Side-chain swaps in a minibinder against an Actinomadura DUF7574 protein

The target was a DUF7574 domain-containing protein from Actinomadura.

Target sequence: MGYSNPDIYYNPEKFGLEIVGELEFLGGYEFDTFVVYREVDTGRLGYAEDYGCSCKSPFEDFKAEDITFAERWGIIEEARKEFNSRSEFYRECTEIDLVNLIDKVVNA

Starting binder: LSPVVRAQAARLSPEDRELFLEALRDQGREPVWERVARKGASEAELAAQAQHDIERYRKYRRRRGLAQ

All structures and effects on binding described here were computed predictions, not measurements.

1. The triple swap His52→Glu/Arg56→Met/Arg64→Tyr was predicted to be neutral, and the starting binder remained the parent, the best design so far. Met56 still lay against the target's Tyr51 but gave up a salt bridge to Asp32, a hydrogen bond to Tyr90 and a like-charge encounter with Arg86. Glu52 paired with that arginine, though close to the target's acidic Glu82, while Tyr64 made little contact. Gains and losses may have cancelled.

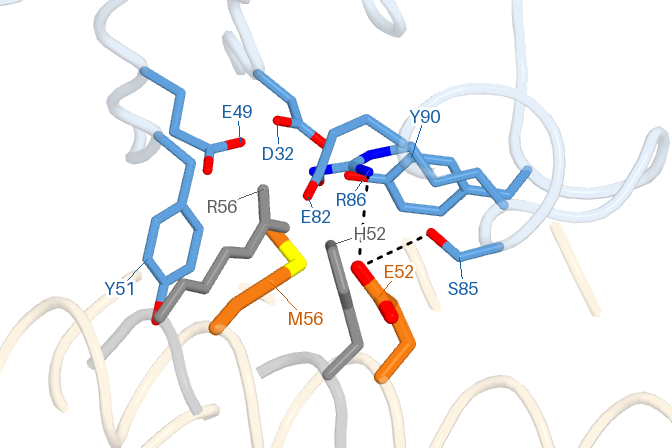
Arg56→Met/His52→Glu near target Asp32, Tyr51, Glu82 and Arg86, with old side chains gray, new ones orange and target residues blue. Here and below, any dashes link polar atoms that lie close in one sampled model; only those that persist from model to model count as bonds in the text.

2. Trp33→Tyr gave a better predicted binder, which became the parent. Neither ring made lasting contact with the target, and elsewhere the binder's His52 ceased to rest on target Ser85. The contacts did not explain the gain.

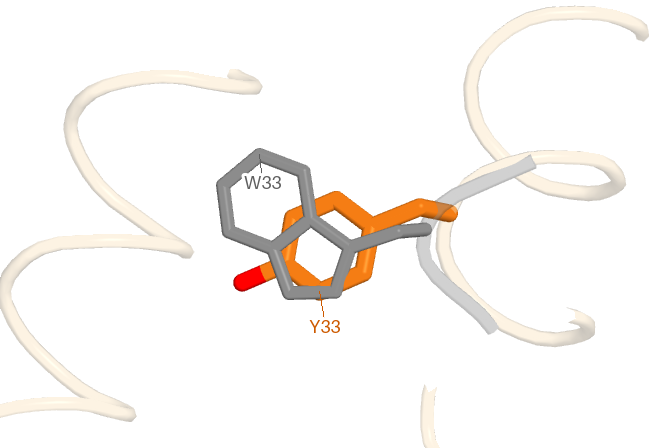
Trp33→Tyr, with no target residue near enough to be drawn.

3. Gln27→Asn was strongly disfavored by the calculation. The shorter residue retained contacts with the target's Tyr51, Cys53 and Lys56 and added a hydrogen bond to Tyr51. However, binder Arg29 left target Tyr90 for a salt bridge with Asp32, and binder Glu45 came off target Ser87. The cost was probably indirect, arising from these rearrangements.

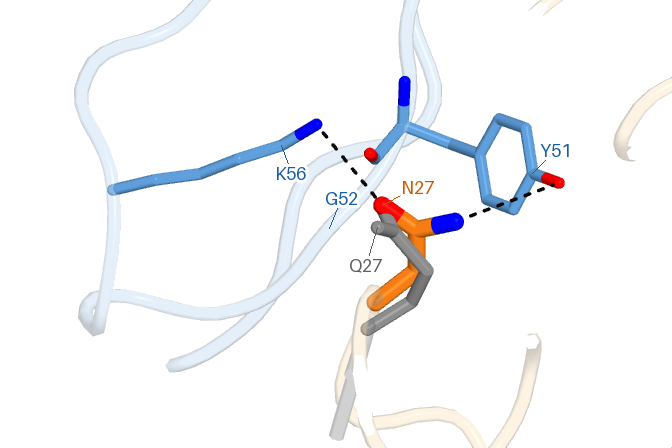
Gln27→Asn beside target Tyr51, Gly52 and Lys56.

4. With Arg56→Tyr, predicted affinity was much lower. The tyrosine stayed against the target's Tyr51 and formed hydrogen bonds to Asp50 and the backbone of Glu49, but the salt bridge to Asp32 was gone. A neutral ring appeared to be a poor substitute for a flexible cation in this acidic patch.

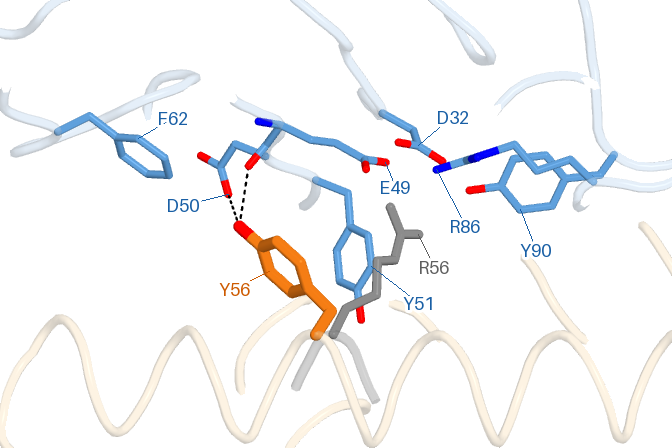
Arg56→Tyr among target Asp32, Glu49, Asp50 and Tyr51.

5. The modelled interface deteriorated sharply with Ala41→Arg/Glu45→Met. In the parent, the loop residue Ala41 and the helical Glu45 both touched the target's Phe89, with Glu45 also reaching Ser87. The variant could not be placed reliably on the target. A long arginine may have crowded Phe89, but the two swaps were not tested separately.

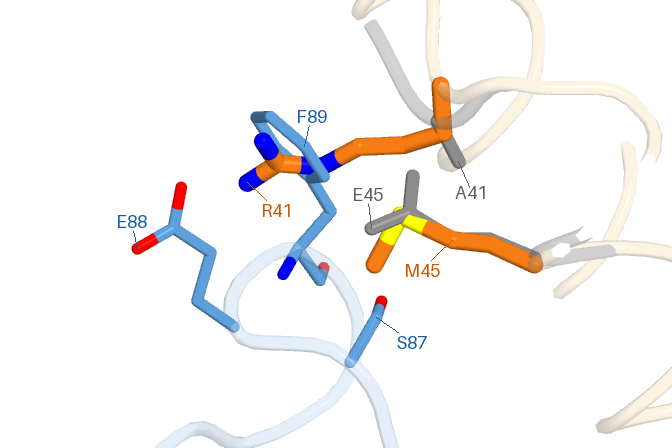
Ala41→Arg/Glu45→Met laid onto the parent's pose, near target Ser87, Glu88 and Phe89.

6. Arg29→Phe/Gly40→Phe was predicted to be highly deleterious. Arg29 had lain against the target's Tyr51 and Tyr90, hydrogen-bonding to the latter, whereas Gly40 had only grazed Phe89. A phenylalanine side chain cannot supply that bond, but with no dependable model of the new complex, neither swap could be singled out.

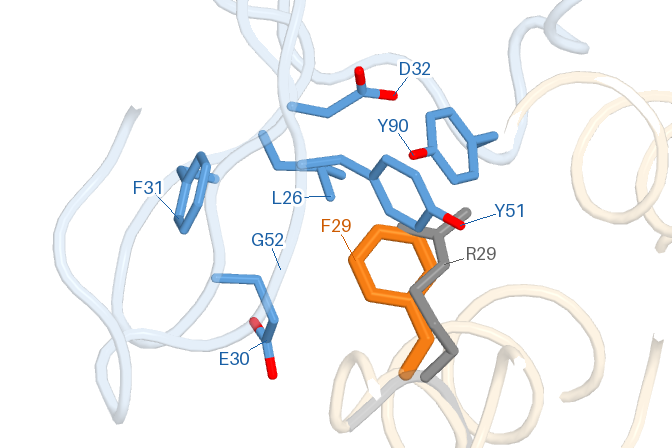
Arg29→Phe with target Glu30, Asp32, Tyr51 and Tyr90.

7. Arg35→Tyr/Arg63→His produced a far poorer predicted binder. The parent's Arg35 and Arg63 had formed salt bridges with the target's Glu30 and Asp66, respectively. The variant's placement was uncertain, although exchanging both cations for largely neutral rings plausibly weakened the charge complementarity.

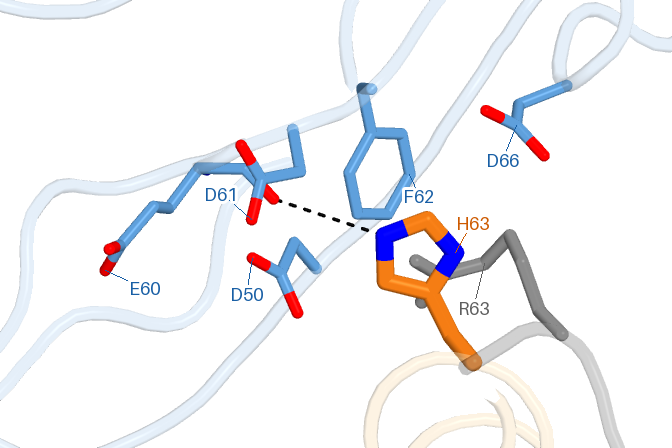
Arg63→His near target Asp61, Phe62 and Asp66.

8. Gln27→Arg/Gln49→Leu was favored by the calculation, and both swaps were carried forward. Arg27 preserved the contact with the target's Tyr51 and the main-chain hydrogen bond with Cys53, while adding a salt bridge to Asp50 and a hydrogen bond to the Tyr51 backbone. Target Lys56, formerly the partner of Gln27, now paired with binder Asp26. Leu49 met target Tyr90 as the glutamine had, but with a nonpolar side chain. Either swap could have supplied the benefit.

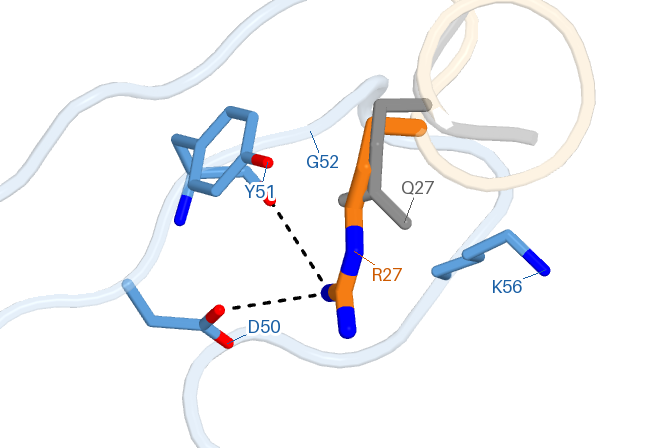
Gln27→Arg beside target Asp50, Tyr51 and Lys56.

9. Predicted affinity was lower for Gly40→Met/His52→Trp/Arg56→Met. Trp52 settled against the target's Arg86 and Tyr90, Met40 hardly reached Phe89, and Met56 again sacrificed the salt bridge to Asp32. In step 1 that loss had been accompanied by new salt bridges. None appeared here, which may account for the different result.

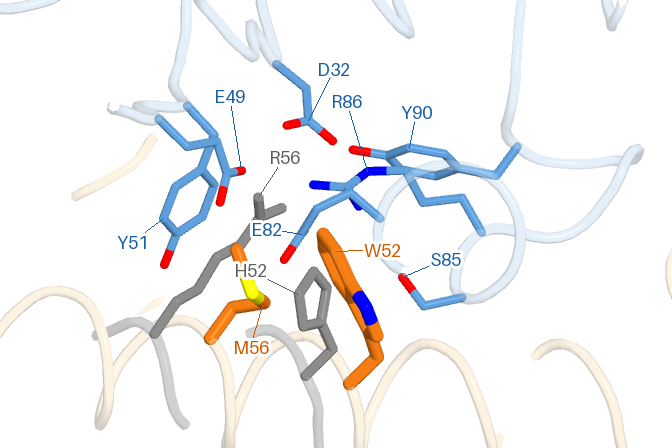
Arg56→Met/His52→Trp with target Asp32, Tyr51, Arg86 and Tyr90.

10. The single swap Arg29→Thr was predicted to be deleterious. Threonine touched the target's Gly52 but lacked the arginine's contacts with Tyr51 and Tyr90, including the hydrogen bond. The salt bridge from binder Asp26 to target Lys56 also disappeared. The small, branched side chain seemed too short to reach the two rings.

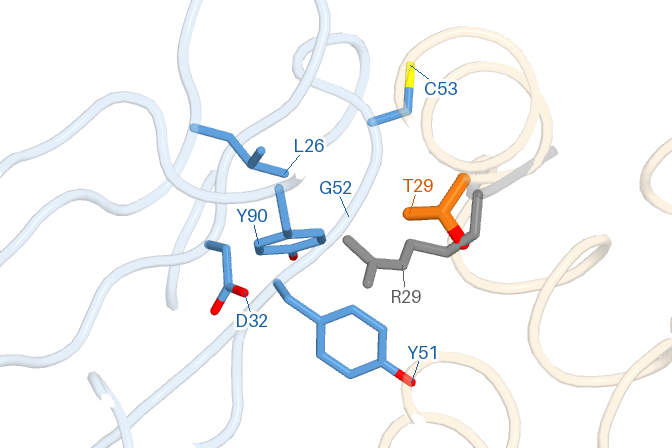
Arg29→Thr near target Tyr51, Gly52 and Tyr90.

11. With Ala23→Ile/Gly40→Ala/Glu45→His the modelled interface improved, and this variant became the parent. Ile23 and Ala40 only brushed the target's Tyr51 and Phe89, respectively, while His45 kept the contact with Phe89 and lost that with Ser87. Elsewhere, binder His52 regained target Glu82 and Ser85, and binder Asp53 came to rest on Tyr51. These adjustments suggested a better overall fit, attributable to no single swap.

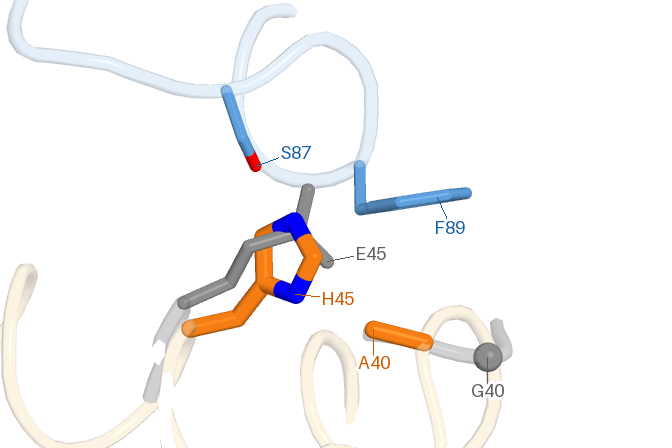
Glu45→His/Gly40→Ala beside target Ser87 and Phe89.

12. Tyr57→Phe made a poorer predicted binder. The tyrosine's marginal contact with the target's Tyr51 vanished. Binder Asp53 also lost its packing and backbone hydrogen bond with Tyr51, and binder Arg64 lost a hydrogen bond to the main chain of target Asp61. Although peripheral, the hydroxyl may have helped to position the binder's fourth helix, which carried all three residues.

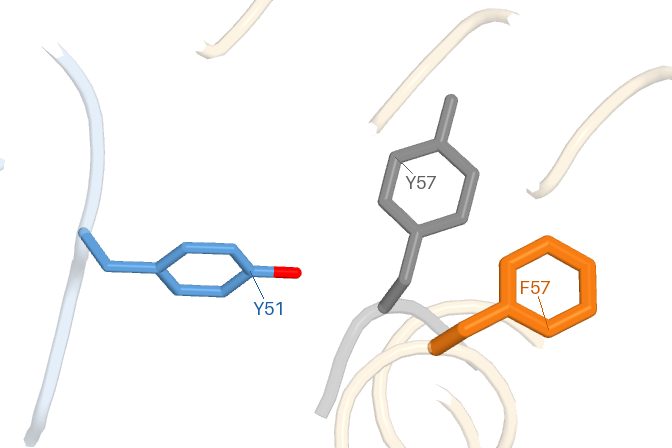
Tyr57→Phe next to target Tyr51.

13. The calculation heavily disfavored Arg27→Tyr/Val36→Tyr/Leu49→Ile. The binder adopted a different orientation, in which Tyr27 lay on the target's Ser87 and Phe89, Tyr36 had moved to Glu30 and the stretch from Tyr51 to Cys53, and Ile49 met target Tyr29 and Glu30. Losing the polar bonds of Arg27, enlarging the residue that had fitted against Phe89 and Tyr90, or both, may have unseated the parent's arrangement.

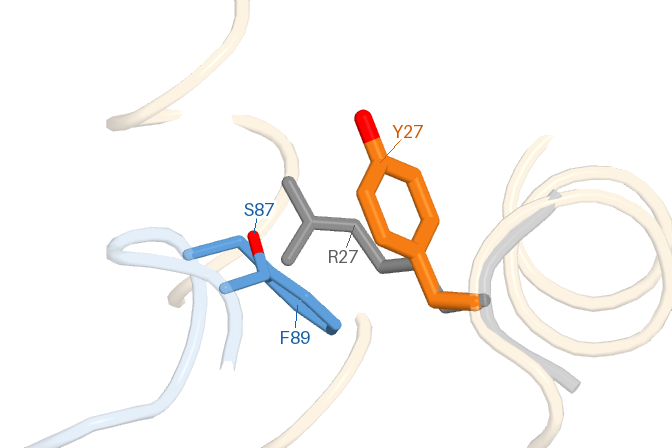
Arg27→Tyr near target Ser87 and Phe89, with the parent laid onto the variant's pose.

14. Asp53→Lys lowered predicted affinity greatly. Asp53 had engaged the target's Tyr51 through packing and a backbone hydrogen bond, and no trustworthy arrangement emerged for the variant. One possibility was that a longer, positive side chain was poorly tolerated a helical turn from the binder's own Arg56.

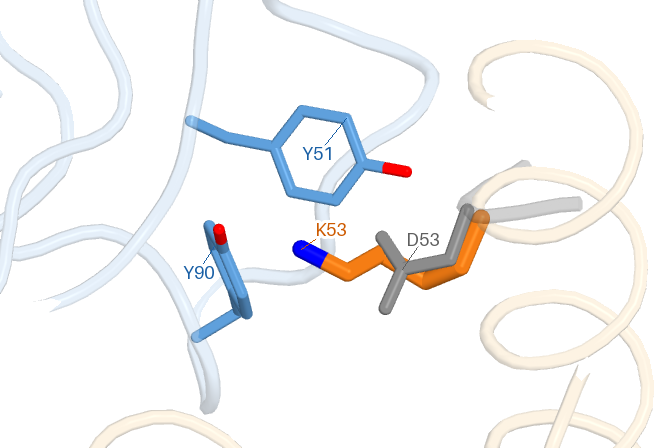
Asp53→Lys laid onto the parent's pose, beside target Tyr51 and Tyr90.

15. Arg29→Tyr was predicted to be severely deleterious. The tyrosine still hydrogen-bonded to the target's Tyr90 and touched Tyr51, and it added Leu26 and Gly52. It no longer packed against Tyr90, however, and binder His52 and Asp53 lost their packing with target Ser85 and Tyr51. The hydrogen bond was apparently insufficient without the arginine's shape or charge.

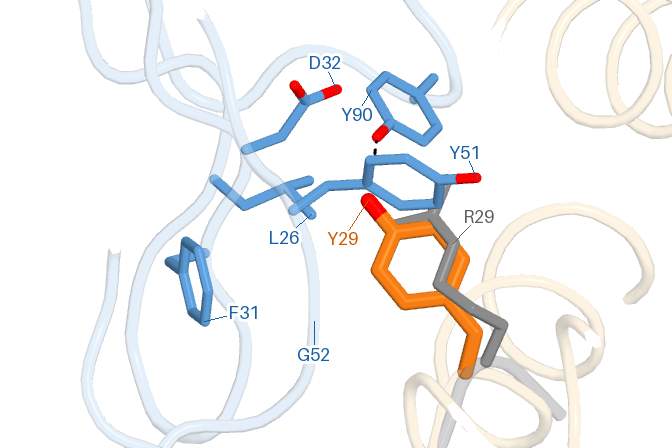
Arg29→Tyr among target Leu26, Tyr51, Gly52 and Tyr90.

16. After Lys39→Met/Arg56→Gly, the modelled interface deteriorated drastically. Met39 lay on the target's Phe89 as the lysine had, but Gly56 surrendered salt bridges to Asp32 and Glu49 and most of the contact with Tyr51. Since glycine also tends to destabilize helices, position 56 was the likelier cause, though this step did not isolate it.

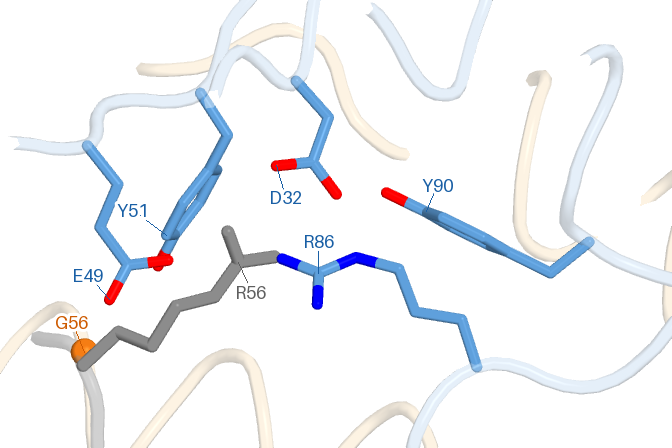
Arg56→Gly with target Asp32, Glu49, Tyr51 and Arg86.

17. Arg29→Trp was disfavored by the calculation. The indole spread over the target's Leu26, Glu30, Tyr51, Gly52 and Tyr90 but made no hydrogen bond to Tyr90, and binder Asp53 lost its packing against Tyr51. Covering both target tyrosines may explain why this swap cost less than Arg29→Tyr, yet broader contact did not seem to replace the arginine's polar character.

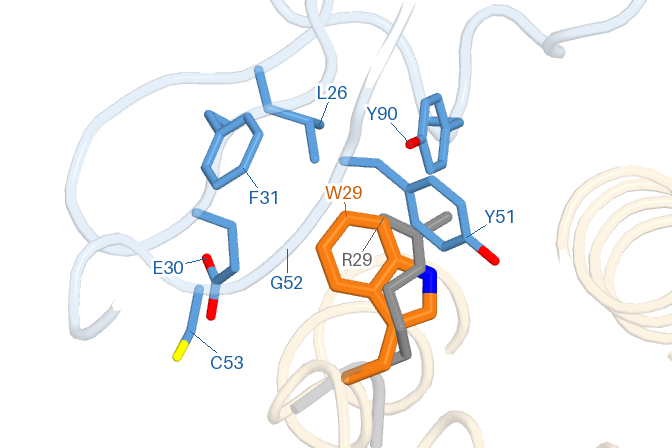
Arg29→Trp among target Leu26, Glu30, Tyr51 and Tyr90.

The best design was the one from step 11, a far better predicted binder than the starting sequence, with a confidently modelled interface. It combined Ala23→Ile/Gln27→Arg/Trp33→Tyr/Gly40→Ala/Glu45→His/Gln49→Leu.

Final binder: LSPVVRAQAARLSPEDRELFLEILRDRGREPVYERVARKAASEAHLAALAQHDIERYRKYRRRRGLAQ

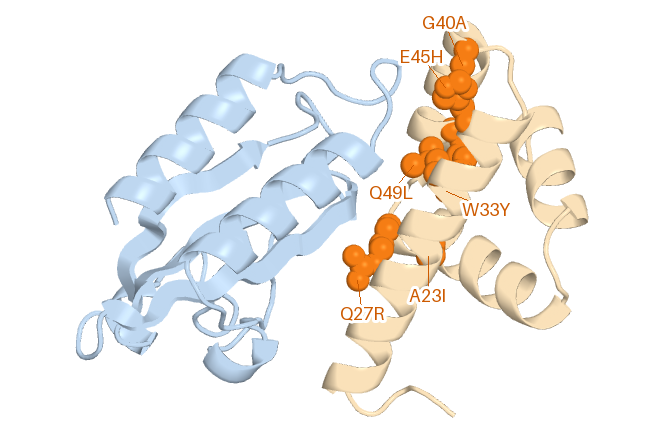
The whole final complex, with the target pale blue, the binder pale orange and side chains that differ from the start as orange spheres.

The predictions favored a binder that covered the target's Tyr51, Phe89 and Tyr90 while offering arginines to the surrounding carboxylates. Arginine suits such a surface because it can lie along a ring and still form hydrogen bonds or salt bridges. Binder Arg27, Arg29 and Arg56 all rested on Tyr51, with Arg27 also engaging target Asp50 and the Cys53 backbone, Arg29 engaging Tyr90, and Arg56 engaging Asp32 and Glu49. The evidence was firmest at position 29, where no replacement matched arginine, and next at 56, where its removal was tolerated only alongside new salt bridges. Binder Arg35 extended the charge pairing to target Glu30, and Arg64 to Asp66.

Around the target's Phe89 and Tyr90, the favored design used the moderately sized nonpolar side chains of Val32, Val36 and Leu49, flanked by Lys39 and His45. Along the fourth helix, His52 met target Glu82 and Ser85, Tyr60 met Phe62, and Arg63 met Asp66. Near Tyr51, the calculation preferred aspartate to lysine at binder position 53 and tyrosine to phenylalanine at 57. Away from the interface, it preferred tyrosine to tryptophan at 33, for no evident reason.

The predictions argued against short or aromatic side chains at binder position 29, asparagine at 27, charge reversal at 53 and uncompensated loss of the cation at 56. On this acidic, aromatic surface, they favored side chains that combined packing with a well-placed polar group over those that simply added bulk.